A binder for this site has to cover a largely helical surface where leucine, valine and tyrosine side chains lie among charged and polar ones. The chemical problem is to bury the greasy parts without leaving a charge or a hydrogen-bonding group short of a partner. The target is an HTH lysR-type domain-containing protein from Bacilli, possibly a single domain of it, and the binder is a nanobody. All structures here are predictions, and every outcome is computed from the modelled interface rather than measured.

Target sequence: MSLSKLEYFVSVAELSSFTQAAKRHYISQTAISQQIASLEKELSIKLFDRTVNPIKLTEAGAVFYKDVQAMLSQYQNAIKKRSISIKIKIAS

Starting nanobody: QVQLVETGGGLVQPGGSLRLSCTASGFPVSTYGMTWYRQAPGKQRELVAVIYSIDGSTNYTDSVRGRFTISRDNTKNMVYLQMNSLKPEDTAVYYCNVAVLDSWGQGTQVTVSS

Here is the predicted structure of the unmutated complex.
Amino acid sequence: MSLSKLEYFVSVAELSSFTQAAKRHYISQTAISQQIASLEKELSIKLFDRTVNPIKLTEAGAVFYKDVQAMLSQYQNAIKKRSISIKIKIAS
Amino acid sequence: QVQLVETGGGLVQPGGSLRLSCTASGFPVSTYGMTWYRQAPGKQRELVAVIYSIDGSTNYTDSVRGRFTISRDNTKNMVYLQMNSLKPEDTAVYYCNVAVLDSWGQGTQVTVSS
């Protein structure tokens, strides 16, 4: 399980498109599709319903999306906090 | 519960500008990726712009890059599409969408014509 697979998953979910998510991450559609299939295999669940157009999250996929989105948001917030000078809010 | 309402469409001359607004209800716009789509008569609905949930980064279809800007206001729970340098080929119904929630607005008509 890699951070990149989770980022790909969130992008495909938010765009309803393997092709558009692949463009975002500068990889081929085949590569992102294989990364998502690998993630589904690791979890032993289907995250996307590929029988509809545009593609949609399955019920299990929607649950997983919420947890992954929250986790990645916390990760991004941690990176931001290291890069920002915190103004003294207690000294006033 | 989940509701999206687009406003701001209209008739504008080539080279003109419009700002579309999408008012979201039932969820915070910061939680999910938000997308604008458009559908011209006789054509398939196509992605125009996206603002991603995680980092607020944006992306655009090639035909609008540099002319359109998607943004969001978390305080007002709104998403915007600023459309500059409009061309006749931008004529379409524009839809606000949250893919993860399978939620669409009713659309707003943009017509670019002399």

Numbering runs sequentially along each chain, with no antibody scheme. Each step edits the best design so far, the incumbent, and is compared with it. Edits always refer to the binder.

## Step 1: G33H and S57N

With G33H in CDR1 and S57N in CDR2, the design ranks far worse. In the starting design, the backbone of G33 hydrogen-bonds to target E14, and S57 to target R24. The variant has no reliable pose. A histidine may not fit where glycine lets the backbone come close, though the two edits cannot be separated.

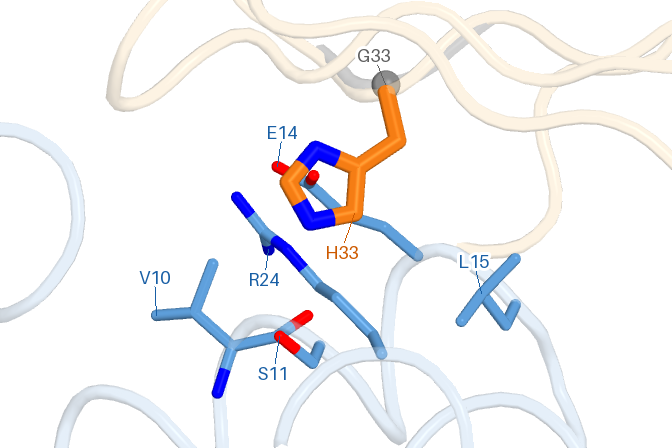
G33H laid onto the earlier pose near target E14 and L15, with the old side chain gray, the new one orange and target residues blue. The close-ups each come from a single predicted structure, whose polar contacts are dashed; the text goes by what most predictions agree on, which may be fewer bonds.

## Step 2: G33E and Y52F

G33E, paired with Y52F in CDR2, gives a much poorer predicted binder. The model cannot place it with confidence. Y52F removes only a hydroxyl from a ring lying against target L15 and R24. G33E is the likelier cause, since it brings both bulk and a like charge next to target E14.

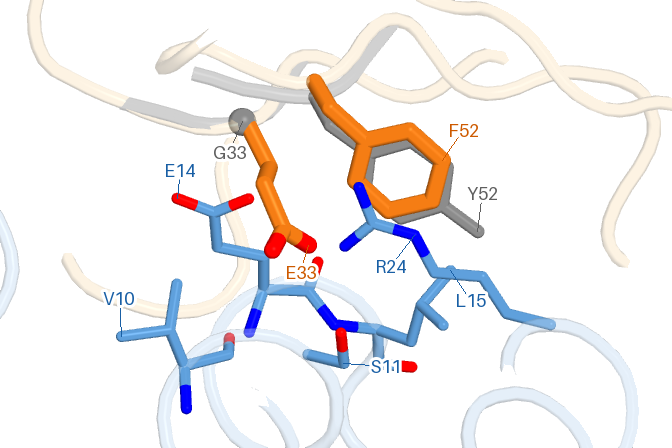
G33E and Y52F laid onto the earlier pose, with target E14, L15 and R24.

## Step 3: S53Q and I54Q

The CDR2 edits S53Q and I54Q make binding far less likely, by the model. S53 hydrogen-bonds to target E14 through both backbone and side chain, while I54 rests on target V10, Q69, L72 and Q76. No dependable pose survives. Glutamine may be too long for the first site, too polar for the second, or both.

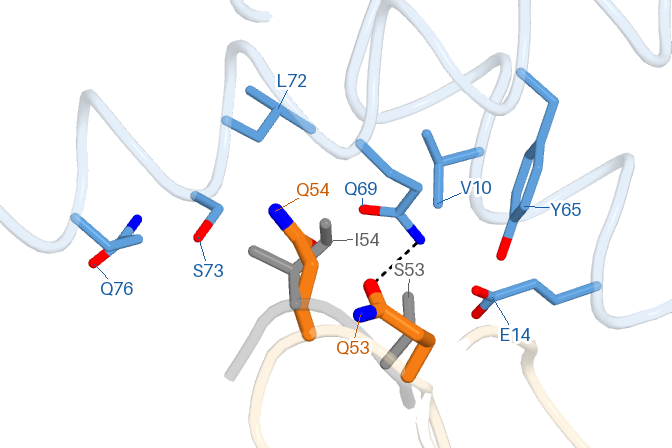
S53Q and I54Q with target V10, E14, Q69 and L72.

## Step 4: I54V and A99P

I54V, together with A99P in CDR3, ranks better, and both edits are carried forward. Valine keeps only target L72 of the isoleucine's partners, and proline lies against target E14 as alanine did. Added contact therefore does not explain the gain. Proline may stiffen the loop in a useful shape, but neither edit is tested alone.

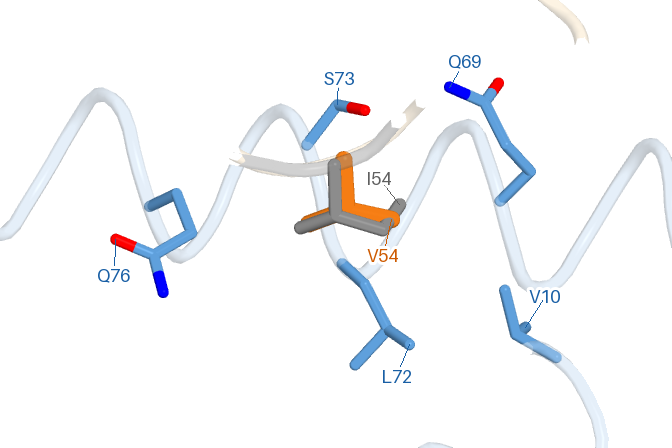
I54V with target V10, Q69, L72 and Q76.

## Step 5: V100R

V100R in CDR3 yields a far poorer predicted binder. The valine nestles against target A13, E14, L57 and Y65, and with arginine the pose becomes uncertain. Although E14 offers an opposite charge, a long, charged side chain probably suits this largely nonpolar patch badly.

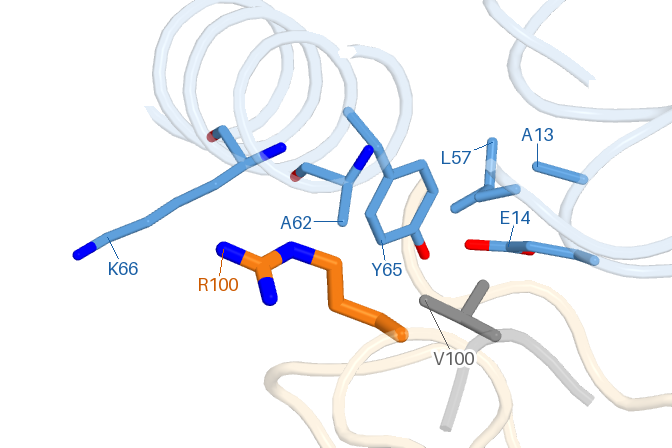
V100R with target A13, E14, L57 and Y65.

## Step 6: Y52D and D55W

Combining Y52D and D55W in CDR2 leaves the ranking about level, so the incumbent stays. The salt bridge to target R24 passes from binder position 55 to 52, which gives up its ring packing on target L15 and R24. W55 reaches target E7, L72 and Q76, while binder D102 loses its packing on target K56. Gains and losses appear to cancel.

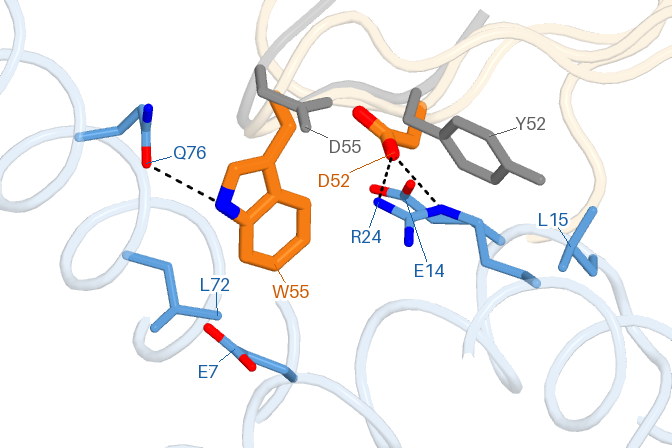
Y52D and D55W with target E7, L15, R24, L72 and Q76.

## Step 7: V100P

V100P makes a better predicted binder, which becomes the incumbent. Proline keeps target E14 and Y65 but no longer reaches A13 or L57. This single edit gains while touching less, so the benefit may lie in loop shape: two consecutive prolines restrict the CDR3 backbone.

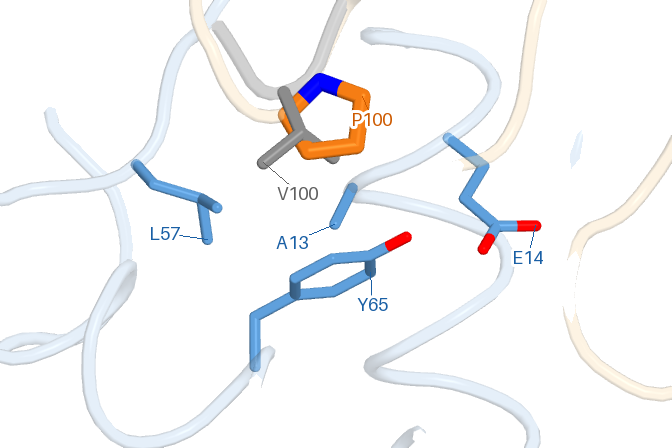
V100P with target A13, E14, L57 and Y65.

## Step 8: Y32E

After Y32E in CDR1, the design ranks far worse. The tyrosine lies against target Y65 and K66, and glutamate trades that for a salt bridge to K66. Binder T31, Y37 and Q44 gain hydrogen bonds, but G33 loses its backbone bonds to target E14 and Y65, and P100 leaves E14. The ring seems to seat the loop in a way that an ion pair cannot.

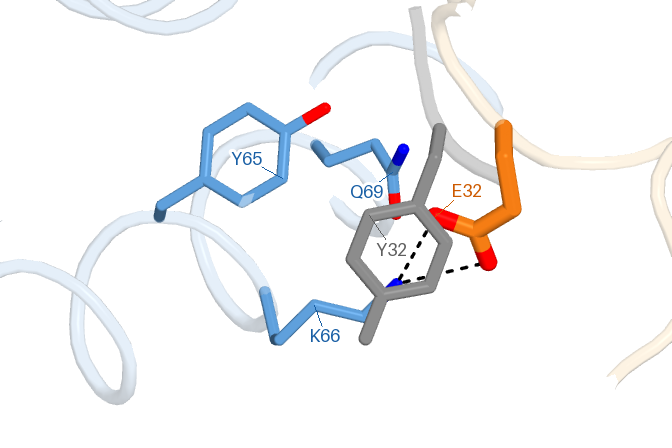
Y32E with target Y65, K66 and Q69.

## Step 9: G33P and T35V

A variant with G33P and T35V, both in CDR1, is much less likely to bind, by the model. Its placement is uncertain. T35 only grazes target E14, whereas the G33 backbone bonds to both E14 and Y65. Proline has no amide hydrogen to donate and constrains the backbone, making it the more plausible cause.

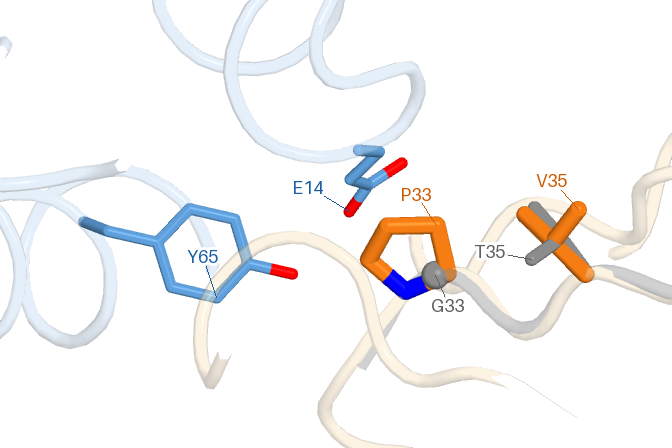
G33P and T35V laid onto the earlier pose, with target E14 and Y65.

## Step 10: Y52W

On its own, Y52W ranks far worse. Tryptophan retains target L15 and R24 and adds S11, and framework L47 now meets target Q20. The contacts alone do not explain the drop, though the larger ring may shift how the nanobody sits.

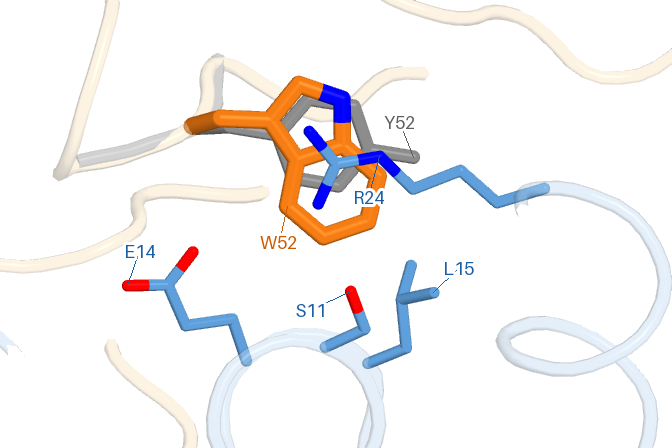
Y52W with target S11, L15 and R24.

## Step 11: T31N and D102E

T31N in CDR1 and D102E in CDR3 produce a poorer predicted binder. Position 31 just brushes target Y65 and Q69 with either residue. E102 keeps the salt bridge to target K56 and adds packing against it. A longer acid may cost more to hold in place, but the cause is unresolved.

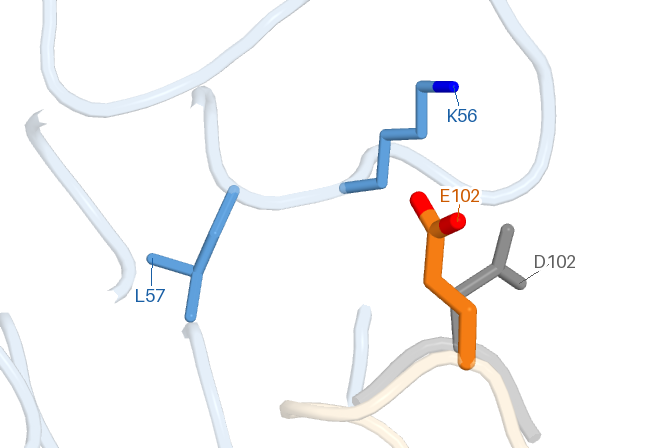
D102E with target K56 and L57.

## Step 12: T31N and Y52F

Pairing T31N with Y52F ranks better, and both edits join the incumbent. N31 remains peripheral, and F52 covers target L15 and R24 as tyrosine did. Nearby, binder S53 gains a hydrogen bond to target Q69, and S57 gains one to R24. Losing the hydroxyl may let CDR2 settle more closely, although the credit belongs to the pair. The result also strengthens the case against G33E in step 2.

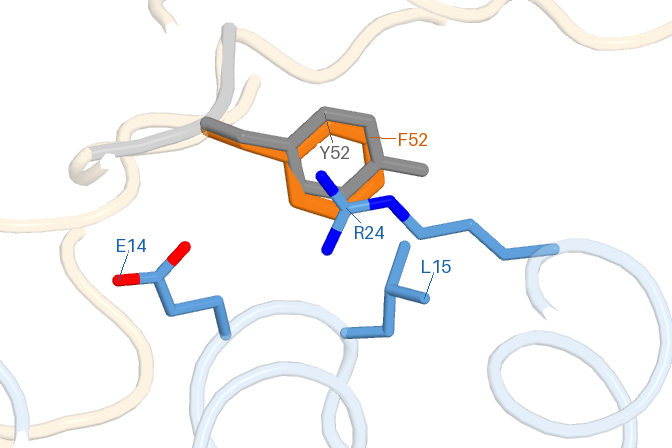
Y52F with target E14, L15 and R24.

## Step 13: P100A

P100A leaves predicted binding essentially unchanged and is not kept. Alanine holds on to target Y65 but not E14, and binder S53 loses its bond to target Q69. Since alanine matches proline here, compactness may explain step 7 better than rigidity does.

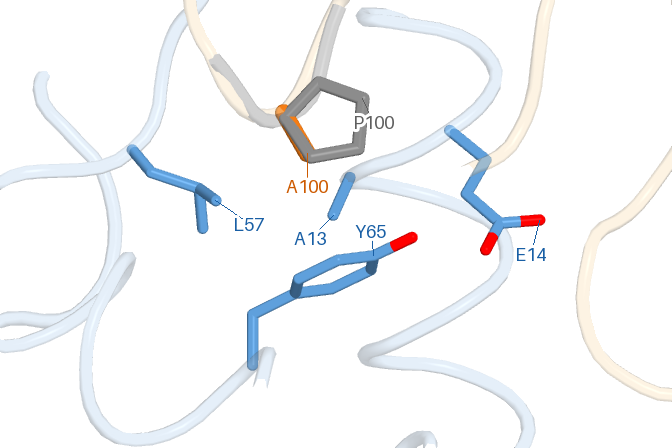
P100A with target E14 and Y65.

## Step 14: S53L

With S53L, the model finds binding far less likely. Serine hydrogen-bonds to target E14 and Q69, and the leucine variant has no trustworthy pose. Glutamine also fared badly here, albeit with a second edit, which suggests that the site needs smallness as well as polarity.

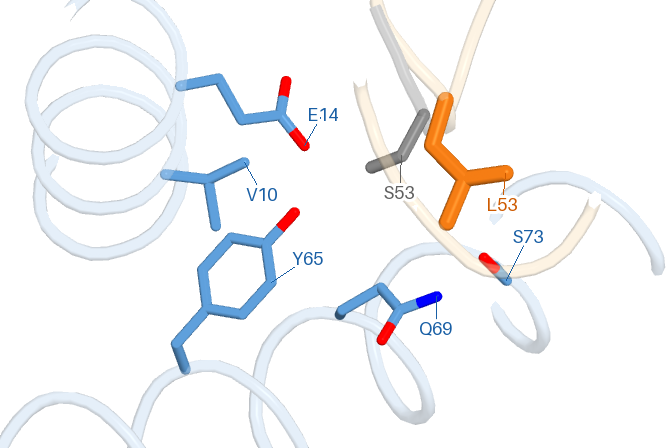
S53L with target E14, Y65 and Q69.

## Step 15: G33R

G33R is a much poorer predicted binder. In place of glycine's backbone bonds to target E14 and Y65, the model offers no convincing arrangement at all. This edit stands alone, and its charge complements E14. Taken with histidine, glutamate and proline, it suggests there is little room for a side chain of any charge.

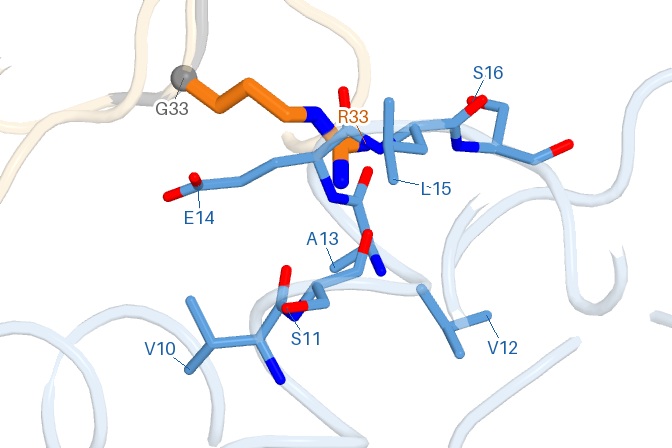
G33R laid onto the earlier pose, with target A13, E14 and L15.

## Step 16: V54L

V54L ranks about the same, so valine stays. Valine touches target L72 and Q76, while leucine reaches V10, Q69, L72 and S73. The wider footprint brings no clear advantage, and this patch appears to accept aliphatic side chains of differing size.

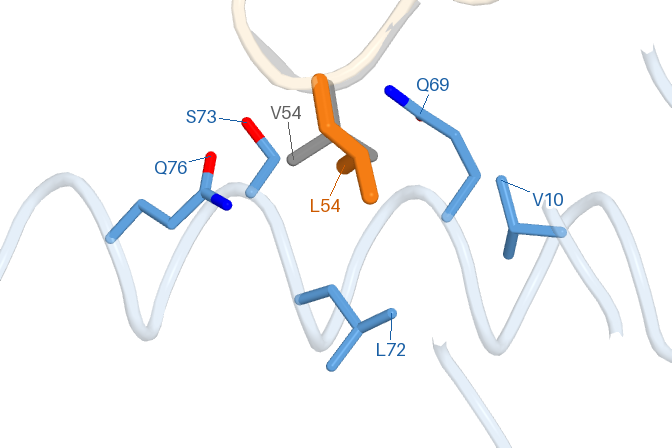
V54L with target V10, Q69, L72, S73 and Q76.

## Step 17: V50L and P100W

V50L in CDR2, made with P100W, ranks worse. L50 adds target E14 to its contact with L15, while W100 leaves E14 to lie along A62, Y65 and K66. Binder Y32 and Y37 gain contacts, but S53 loses its packing on target Q69, and V54 on L72. The added bulk may tilt CDR2 away from that helix, and either edit could be responsible.

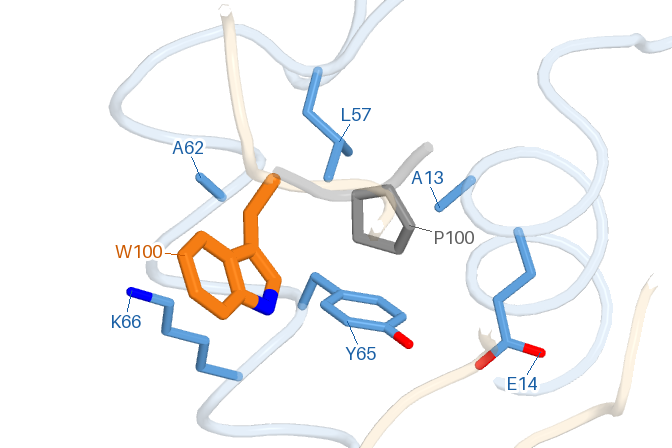
P100W with target E14, A62, Y65 and K66.

## The resulting design and its site

The best design is the incumbent from step 12, carrying T31N, Y52F, I54V, A99P and V100P. It ranks far better than the start, and its interface is predicted with confidence.

Final sequence: QVQLVETGGGLVQPGGSLRLSCTASGFPVSNYGMTWYRQAPGKQRELVAVIFSVDGSTNYTDSVRGRFTISRDNTKNMVYLQMNSLKPEDTAVYYCNVPPLDSWGQGTQVTVSS

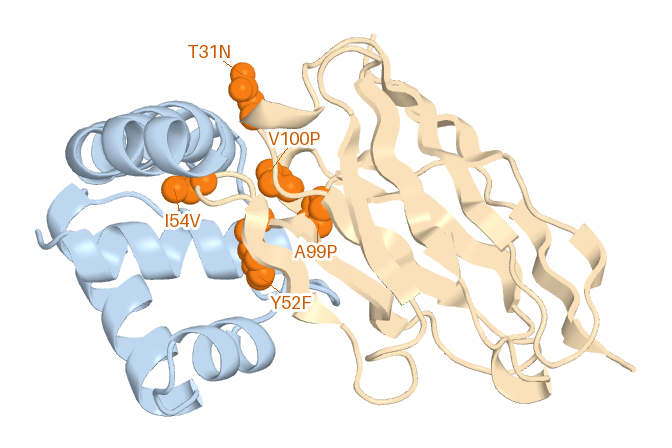
The final complex, with the target pale blue, the binder pale orange and side chains that differ from the start shown as orange spheres.

The predictions favor a close fit around target E14 and Y65. On the binder, that means glycine at 33 for backbone hydrogen bonds, serine at 53 to bond with target E14 and Q69, and an aromatic ring at 32 against Y65. Compact residues suit CDR3: proline at 99, and proline or alanine at 100.

Around that centre, the model favors binder V50 and F52 over target L15, and valine or leucine at 54 against target L72. Binder D55 and S57 engage target R24, and D102 pairs with target K56. The acid facing R24 can move to position 52 with little predicted change when tryptophan takes 55.

The predictions argue against replacing G33, enlarging S53, putting tryptophan at 52 or arginine at 100, and trading the Y32 ring for a salt bridge. Extra contacts are a poor guide on this surface, and preserving the hydrogen bonds to target E14 appears to matter more.